# Reshaping a nanobody against CyaY

The starting design was a 114-residue nanobody, modelled against the strands and adjoining loops of CyaY, a bacterial iron-sulfur cluster assembly protein. Every structure and binding outcome here was computed, and none came from an assay.

Target: MDEATFLVAAEATMQQLEAAIEMAAEAADVDVDIDLQAGGVLQLTFEDDSQIIINRHAVAREIWVAARSGGFHFRPEGNQWRGTRDGQDLWSMLTTLISQQVGTTLKLIR

Starting nanobody: QVQLVETGGGLVQPGGSLRLSCTASGFTFSDNIMTWYRQAPGKQRELVAVILTDTGETNYTDSVRGRFTISRDNTKNMVYLQMNSLKPEDTAVYYCNVARPSSWGQGTQVTVSS

Co-folded model of the target and the binder:
């Protein structure tokens, strides 16, 4: 995947994640501050003032997630983003991380 | 009380280097996410670099990758930003941020001009 194609896919994914996390937070009646920033950064701030940061890495062709439990890296595979260590889907991993952070299950719907 | 104090800003010529420091207190430093952000006049705040203080794992915005290095010292509760090959576009106020609890420093000015 070339850099231009990656940047388009990553931007689209960040916008989809912003909308899905907002909807999931409303459905679960939890407060999550969602800030989609320039440069391909999605910053989540939770009620306990903790954060999850989702960032892109254009050279590596990765989306990177920084959370309490660690850093996670995802590469494009077809229409999906797959973890570089375990092949886990980005949306599934974020569902897990956000649910852990808020203390209840949130469902991210694509 | 959470406190983040940035130092090390200044005036530098293009191609030069600066090292920023962030002194942290009032929270658990060694198991946190620390971030440098920057904001130029009239622009939105931009993420520059992130470090996981327990493992030392880092990431950067694409425009600074290869030129800037974030690091930390868990014994001194400090985060650093080494900025090399500086460009006029790097001119901004640089802020230190901690993720838990989410808090911001007062910022330090970096000006890159001939």
């Amino acid at each position: 995947m070339d850099e231009a194609t990656f940047l388009v896919a990553a931007e689209a994914t960040m916008q989809q994640l912003e909308a899905a996390i907002e909807m999931a937070a409303e459905a679960a009646d939890v407060d999550v501050d969602i800030d989609l920033q320039a440069g391909g950064v999605l910053q989540l701030t939770f009620e306990d003032d903790s954060q999850i940061i989702i960032n892109r890495h254009a050279v590596a062709r990765e989306i990177w997630v920084a959370a309490r439990s660690g850093g996670f890296h995802f590469r494009p595979e077809g229409n999906q983003w797959r973890g570089t260590r375990d092949g886990q889907d980005l949306w599934s991993m974020l569902t897990t991380l956000i649910s852990q952070q808020v203390g209840t299950t949130l469902k991210l719907i694509r | 009380q959470v406190q983040l104090v940035e130092t090390g800003g200044g005036l530098v010529q293009p191609g030069g280097s600066l090292r920023l420091s962030c002194t942290a207190s009032g929270f658990t430093f060694s198991d946190n996410i620390m971030t440098w952000y920057r904001q130029a006049p009239g622009k939105q705040r931009e993420l520059v670099a992130v470090i996981l203080t327990d493992t030392g794992e880092t990431n950067y915005t694409d425009s600074v990758r290869g030129r800037f290095t974030i690091s930390r010292d868990n014994t001194k509760n400090m985060v650093y930003l080494q900025m090399n090959s500086l460009k006029p576009e790097d001119t901004a106020v640089y802020y230190c941020n901690v993720a838990r609890p989410s808090s911001w420093g007062q910022g330090t000015q970096v000006t890159v001009s001939s």

Numbering runs sequentially along each chain, without an antibody scheme. The binder's CDR1 rested on target A66 and A67, CDR2 covered target W64, and CDR3 ran alongside target D49 to Q51. Framework residues also contributed, with binder D62 forming a salt bridge to target R56. Each candidate carried binder mutations and was compared with the baseline, the best design up to then.

## I33→W and E57→D

With I33→W in CDR1 and E57→D in CDR2, the binder was a far weaker predicted hit. Isoleucine had rested on target A66 and A67, and glutamate had hydrogen-bonded to target W64 and H73. No reliable pose emerged. Tryptophan may have been too bulky, but neither mutation was isolated.

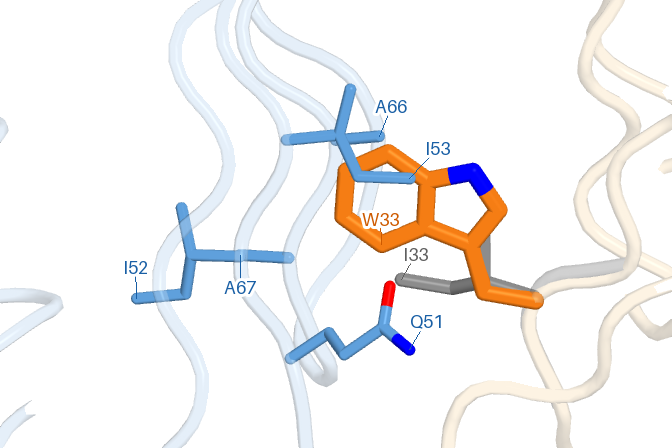
I33→W overlaid on the earlier pose near target I53, A66 and A67, with the old side chain gray, the new one orange and target residues blue. Dashes in these pictures mark polar contacts in a single prediction; only those that persist from model to model count as bonds in the text.

## T58→S

Next came T58→S in CDR2, which was predicted to enhance binding and became the baseline. Serine lacks threonine's methyl group, but both only grazed target W64, so the contacts left the gain unexplained.

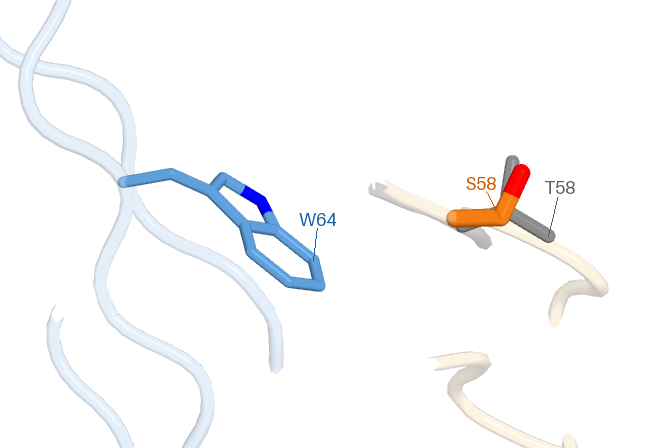
T58→S beside target W64.

## V50→Q and A99→Y

Swapping in V50→Q in CDR2 and A99→Y in CDR3 left a much weaker predicted binder. Valine had lain against target W64, and alanine had paired backbones with target Q51. The model could not confidently place this candidate, perhaps because larger, more polar side chains suited these close contacts poorly.

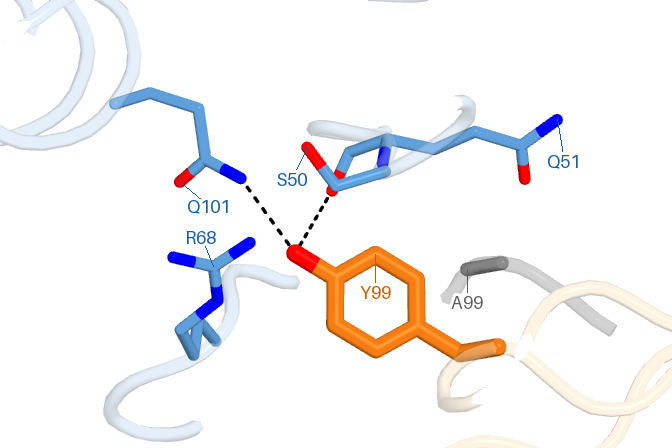
A99→Y near target S50, Q51 and R68.

## D31→N, S58→R and S102→N

Given D31→N, S58→R and S102→N, one in each CDR, the target was expected to find a far looser partner. Binder position 31 lost its faint touch on target R68, while position 58 still skimmed target W64. Serine 102 had hydrogen-bonded to target D49 and Q51, whereas asparagine only brushed the former. Binder N97 and A99 also lost their bonds to target Q51, suggesting that CDR3 had loosened.

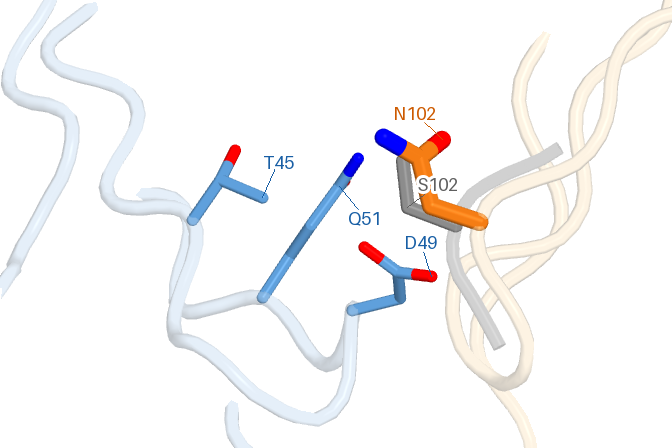
S102→N near target T45, D49 and Q51.

## I33→L

The binder with I33→L alone was a far weaker predicted hit. Leucine kept target A66 but traded A67 for I53, and binder N97 and A99 lost their hydrogen bonds to target Q51. Leucine matches isoleucine in size but branches farther out, so shape seemed to matter here.

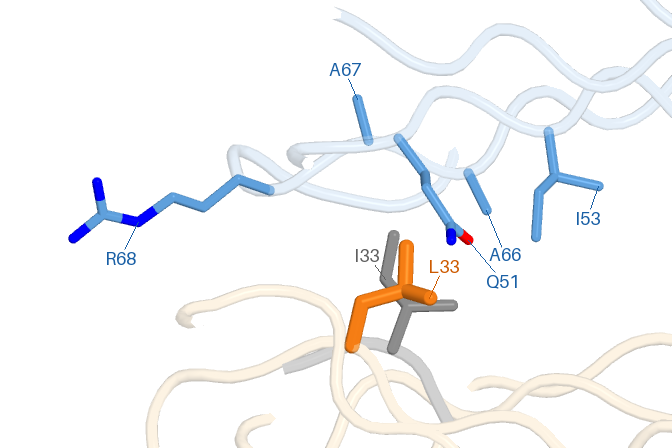
I33→L among target Q51, I53, A66 and A67.

## D31→Y, I33→L and N59→D

For D31→Y and I33→L in CDR1 with N59→D in CDR2, the prediction was sharply reduced binding. Binder N59 had touched target W64 and bonded to the backbone of target R56, but now no dependable pose remained. Leucine had been costly alone, so the other mutations could not be judged.

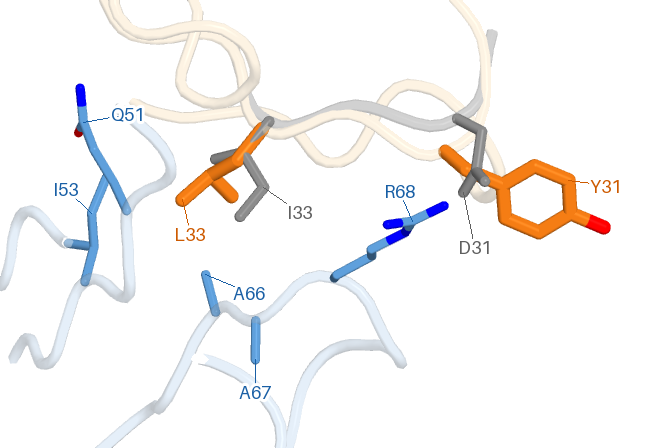
I33→L and D31→Y overlaid on the earlier pose near target A66, A67 and R68.

## L52→V, V98→T and A99→G

Bringing in L52→V in CDR2, with V98→T and A99→G in CDR3, gave a stronger predicted binder and a new baseline. The pose shifted. The shorter valine kept target G70 and exchanged W64 for R68. Binder position 98 went from grazing target Q51 to a backbone hydrogen bond with it, while glycine 99 bonded to target T45 in place of Q51.

Binder I33 now engaged target Q51 and binder T35 met target I53, although binder E57 left target W64 and H73. Smaller side chains may have let the loops resettle, but the credit belonged to the set.

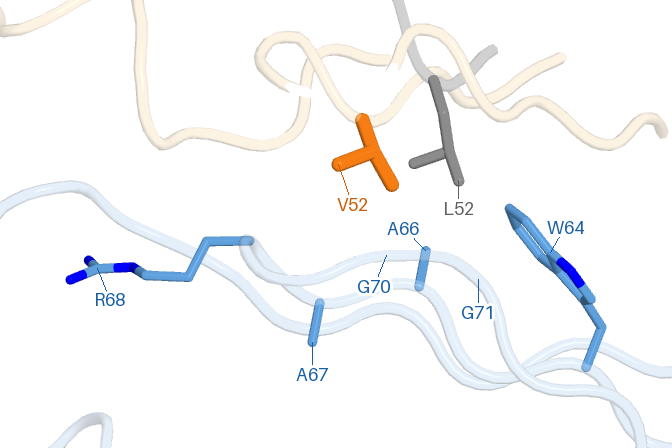
L52→V near target W64, R68 and G70.

## V52→P, S58→A and T98→V

With V52→P and S58→A in CDR2 and T98→V in CDR3, the target faced a much looser predicted partner. Proline kept target G70 but lost R68, while positions 58 and 98 kept their contacts. Binder E57 let go of target G70 and G71, and new bonds elsewhere to target R68 did not compensate. Proline's rigid ring may have distorted CDR2.

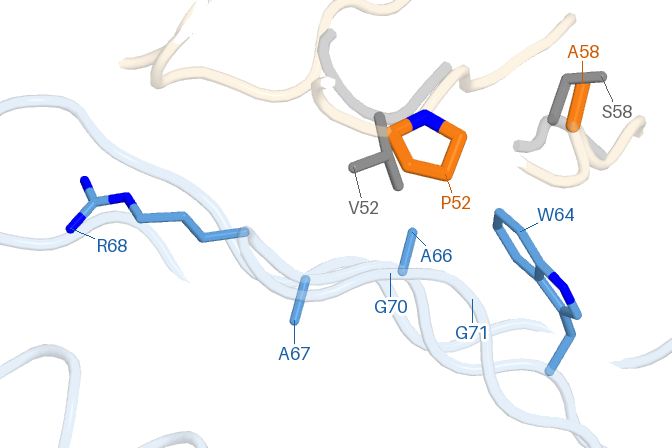
V52→P and S58→A near target W64, R68 and G70.

## N59→Y

The candidate with N59→Y in CDR2 was a weaker predicted hit. Tyrosine lay against target W64, as asparagine had, but binder D62 and G99 lost hydrogen bonds to target A58 and T45. The larger ring may have nudged the interface out of alignment.

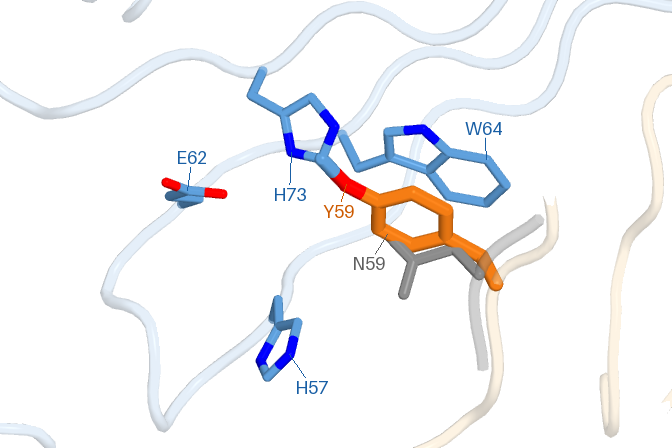
N59→Y near target H57, W64 and H73.

## I33→L and R100→Y

We then looked at I33→L with R100→Y in CDR3, and predicted binding fell steeply. No trustworthy pose was found. Isoleucine had fitted against target Q51, A66 and A67, and arginine had formed a salt bridge with target D49, which neutral tyrosine cannot do. Either mutation could have been responsible.

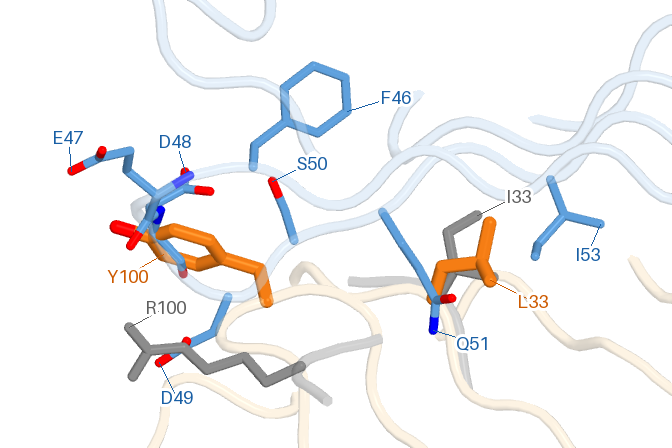
I33→L and R100→Y overlaid on the earlier pose near target D49, Q51 and I53.

## F27→G, V50→D and T98→L

Introducing F27→G, V50→D and T98→L across the three CDRs produced a far weaker predicted binder, with no convincing pose. Phenylalanine had made no lasting target contact, though it may have supported CDR1, and threonine had bonded through its backbone to target Q51. Valine had covered target I53 and W64, a hydrophobic patch where burying aspartate would probably be costly.

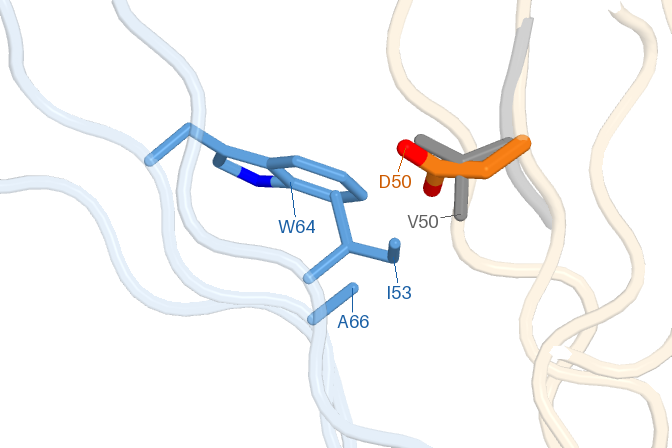
V50→D overlaid on the earlier pose near target I53, W64 and A66.

## E57→R, G99→N and R100→D

With E57→R in CDR2 and G99→N and R100→D in CDR3, the target was expected to meet a far looser partner. The pose became uncertain. These binder positions had hydrogen-bonded to target G71, hydrogen-bonded to target T45 and salt-bridged to target D49, respectively. Two charges were reversed, and aspartate 100 would plausibly repel target D49.

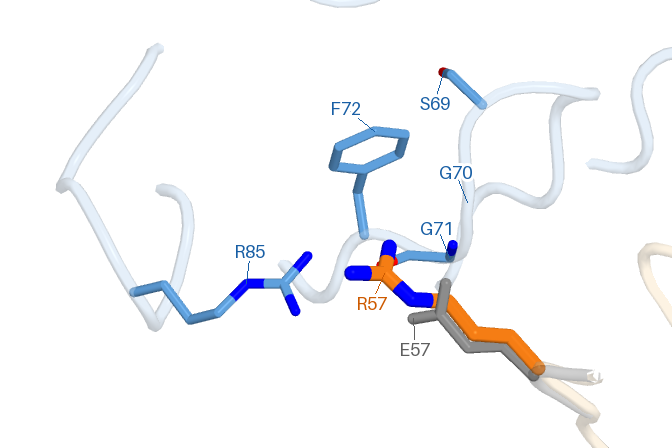
E57→R overlaid on the earlier pose near target G70, G71 and R85.

## T35→N and R100→S

The binder with T35→N in CDR1 and R100→S in CDR3 was a weaker predicted hit. Position 35 gave up its contact with target I53 for a hydrogen bond to target Q51. Serine still reached target D49, but with a hydrogen bond replacing the salt bridge. The new polar contacts apparently fell short of the lost packing and charge pairing.

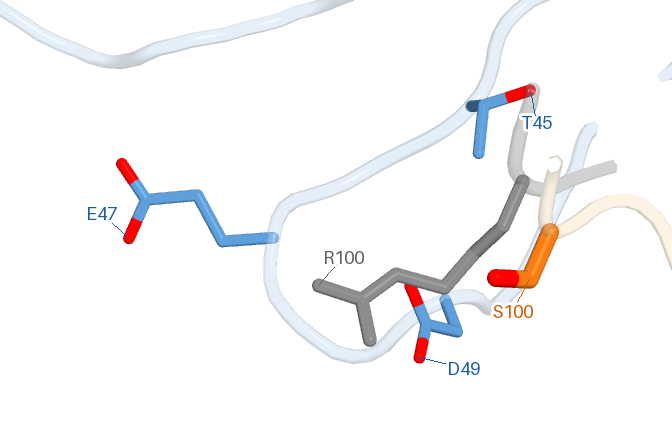
R100→S near target T45, E47 and D49.

## N32→R and E57→D

For N32→R in CDR1 with E57→D in CDR2, the prediction was enhanced binding, and this pair joined the baseline. Asparagine had only skimmed target D49 to Q51, whereas the longer arginine settled against target S50. Aspartate kept the bond to target G71's backbone and lay against that residue instead of target G70. Binder R100 gained a salt bridge to target D31, while binder G99 lost its bond to target T45. The mutations' separate contributions remained unknown.

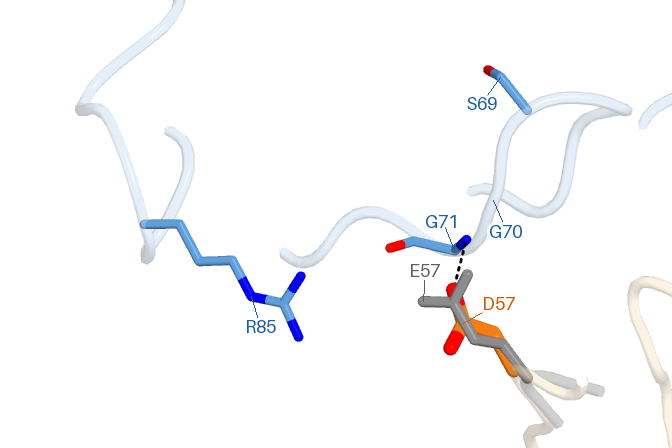
E57→D near target G70, G71 and R85.

## T53→G, D54→R and S58→T

Swapping T53→G, D54→R and S58→T into CDR2 left a much weaker predicted binder. Position 53 still had no stable target contact, and position 58 still grazed target W64. Where aspartate had brushed target R68, arginine pressed a like charge against it, a likely source of repulsion. Binder R32 and T35 also lost target S50 and I53, respectively.

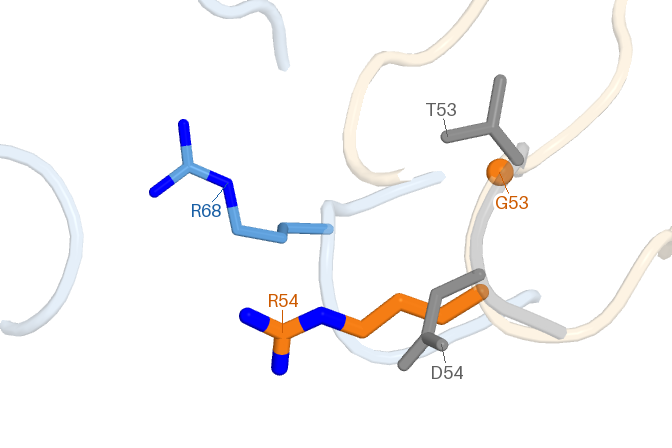
D54→R and T53→G near target R68.

## I33→Y and D54→L

Given I33→Y in CDR1 and D54→L in CDR2, the target had a far looser predicted partner. Tyrosine picked up target I53 but lost target A67 and the backbone bond to target Q51, while leucine lost aspartate's faint touch on target R68. The pose moved, and binder Y37 parted from target Q37. The aromatic ring may have wedged the surfaces apart.

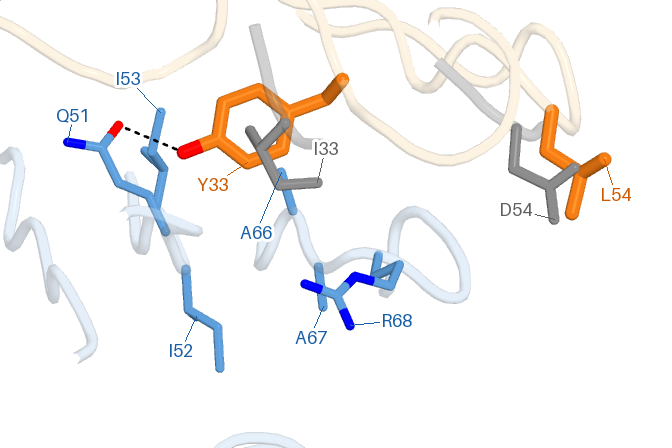
I33→Y and D54→L near target Q51, I53, A66 and R68.

## S58→V

With S58→V in CDR2, the binder was a comparable predicted hit, and the baseline kept serine. Both residues only skimmed target W64, although binder R100 lost its bridge to target D31. Valine is branched like threonine, so branching alone was unlikely to explain serine's earlier advantage.

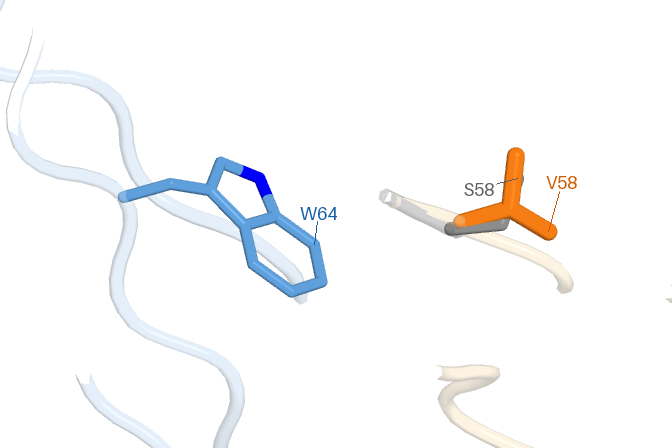
S58→V beside target W64.

## V52→S, S58→M and R100→K

For V52→S and S58→M in CDR2 with R100→K in CDR3, the prediction was greatly reduced binding. Serine lost valine's snug fit on target A66 and G70, and methionine still only grazed target W64. Lysine stayed near target T45 and D49 but lacked arginine's salt bridges and its bond to target F46's backbone. Arginine's broad guanidinium group may have mattered beyond its charge, though the mutations were not separated.

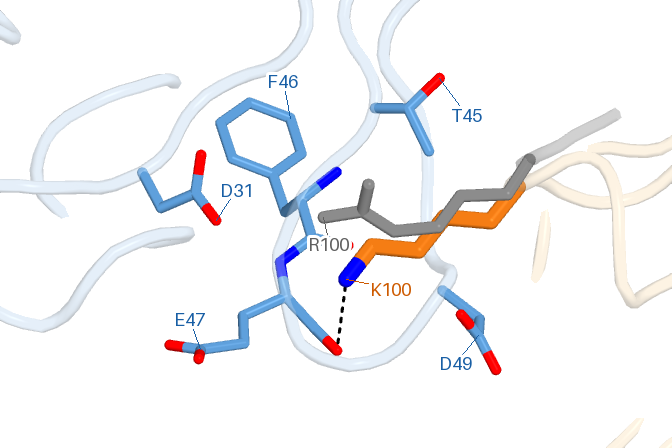
R100→K among target D31, T45, F46, E47 and D49.

## What CyaY wants from a binder

The best design carried N32→R, L52→V, E57→D, T58→S, V98→T and A99→G. Its predicted binding was far better than at the start, and its modelled interface was confident.

Final nanobody: QVQLVETGGGLVQPGGSLRLSCTASGFTFSDRIMTWYRQAPGKQRELVAVIVTDTGDSNYTDSVRGRFTISRDNTKNMVYLQMNSLKPEDTAVYYCNTGRPSSWGQGTQVTVSS

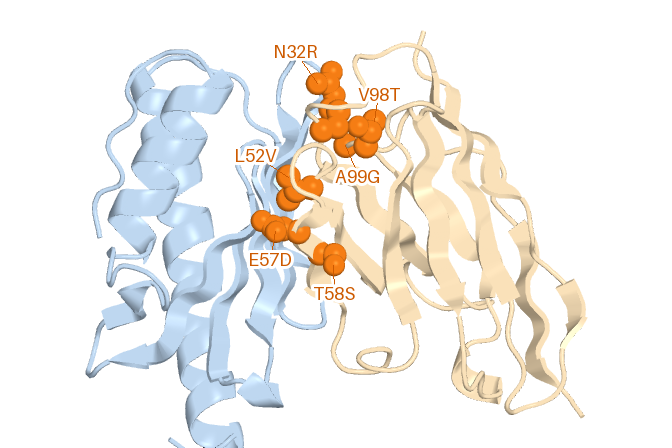
The final complex, with the target pale blue, the binder pale orange and side chains differing from the start as orange spheres.

The predictions favored compact, branched binder side chains over the target's hydrophobic patch: I33 on target A66 and A67, T35 and V50 on target I53, and V52 on target A66 and G70. Binder V50 and N59 covered target W64, while binder I33 and T98 hydrogen-bonded through their backbones to target Q51.

Around that center, they favored binder R100 facing target D31 and D49, binder R32 on target S50, and binder D57 at target G71, with small residues at binder positions 58 and 99. The unchanged framework supplied Y37 against target Q37 and Q43, L47 against target V41, D62 against target R56, and R65 against target H57.

The clearest things to avoid were leucine at binder position 33 and tyrosine at 59, each tested alone. Combined mutations also argued, less directly, against aromatics at 33, polar residues at 50, proline or serine at 52, positive charge facing target R68, and any of the tested replacements for binder R100.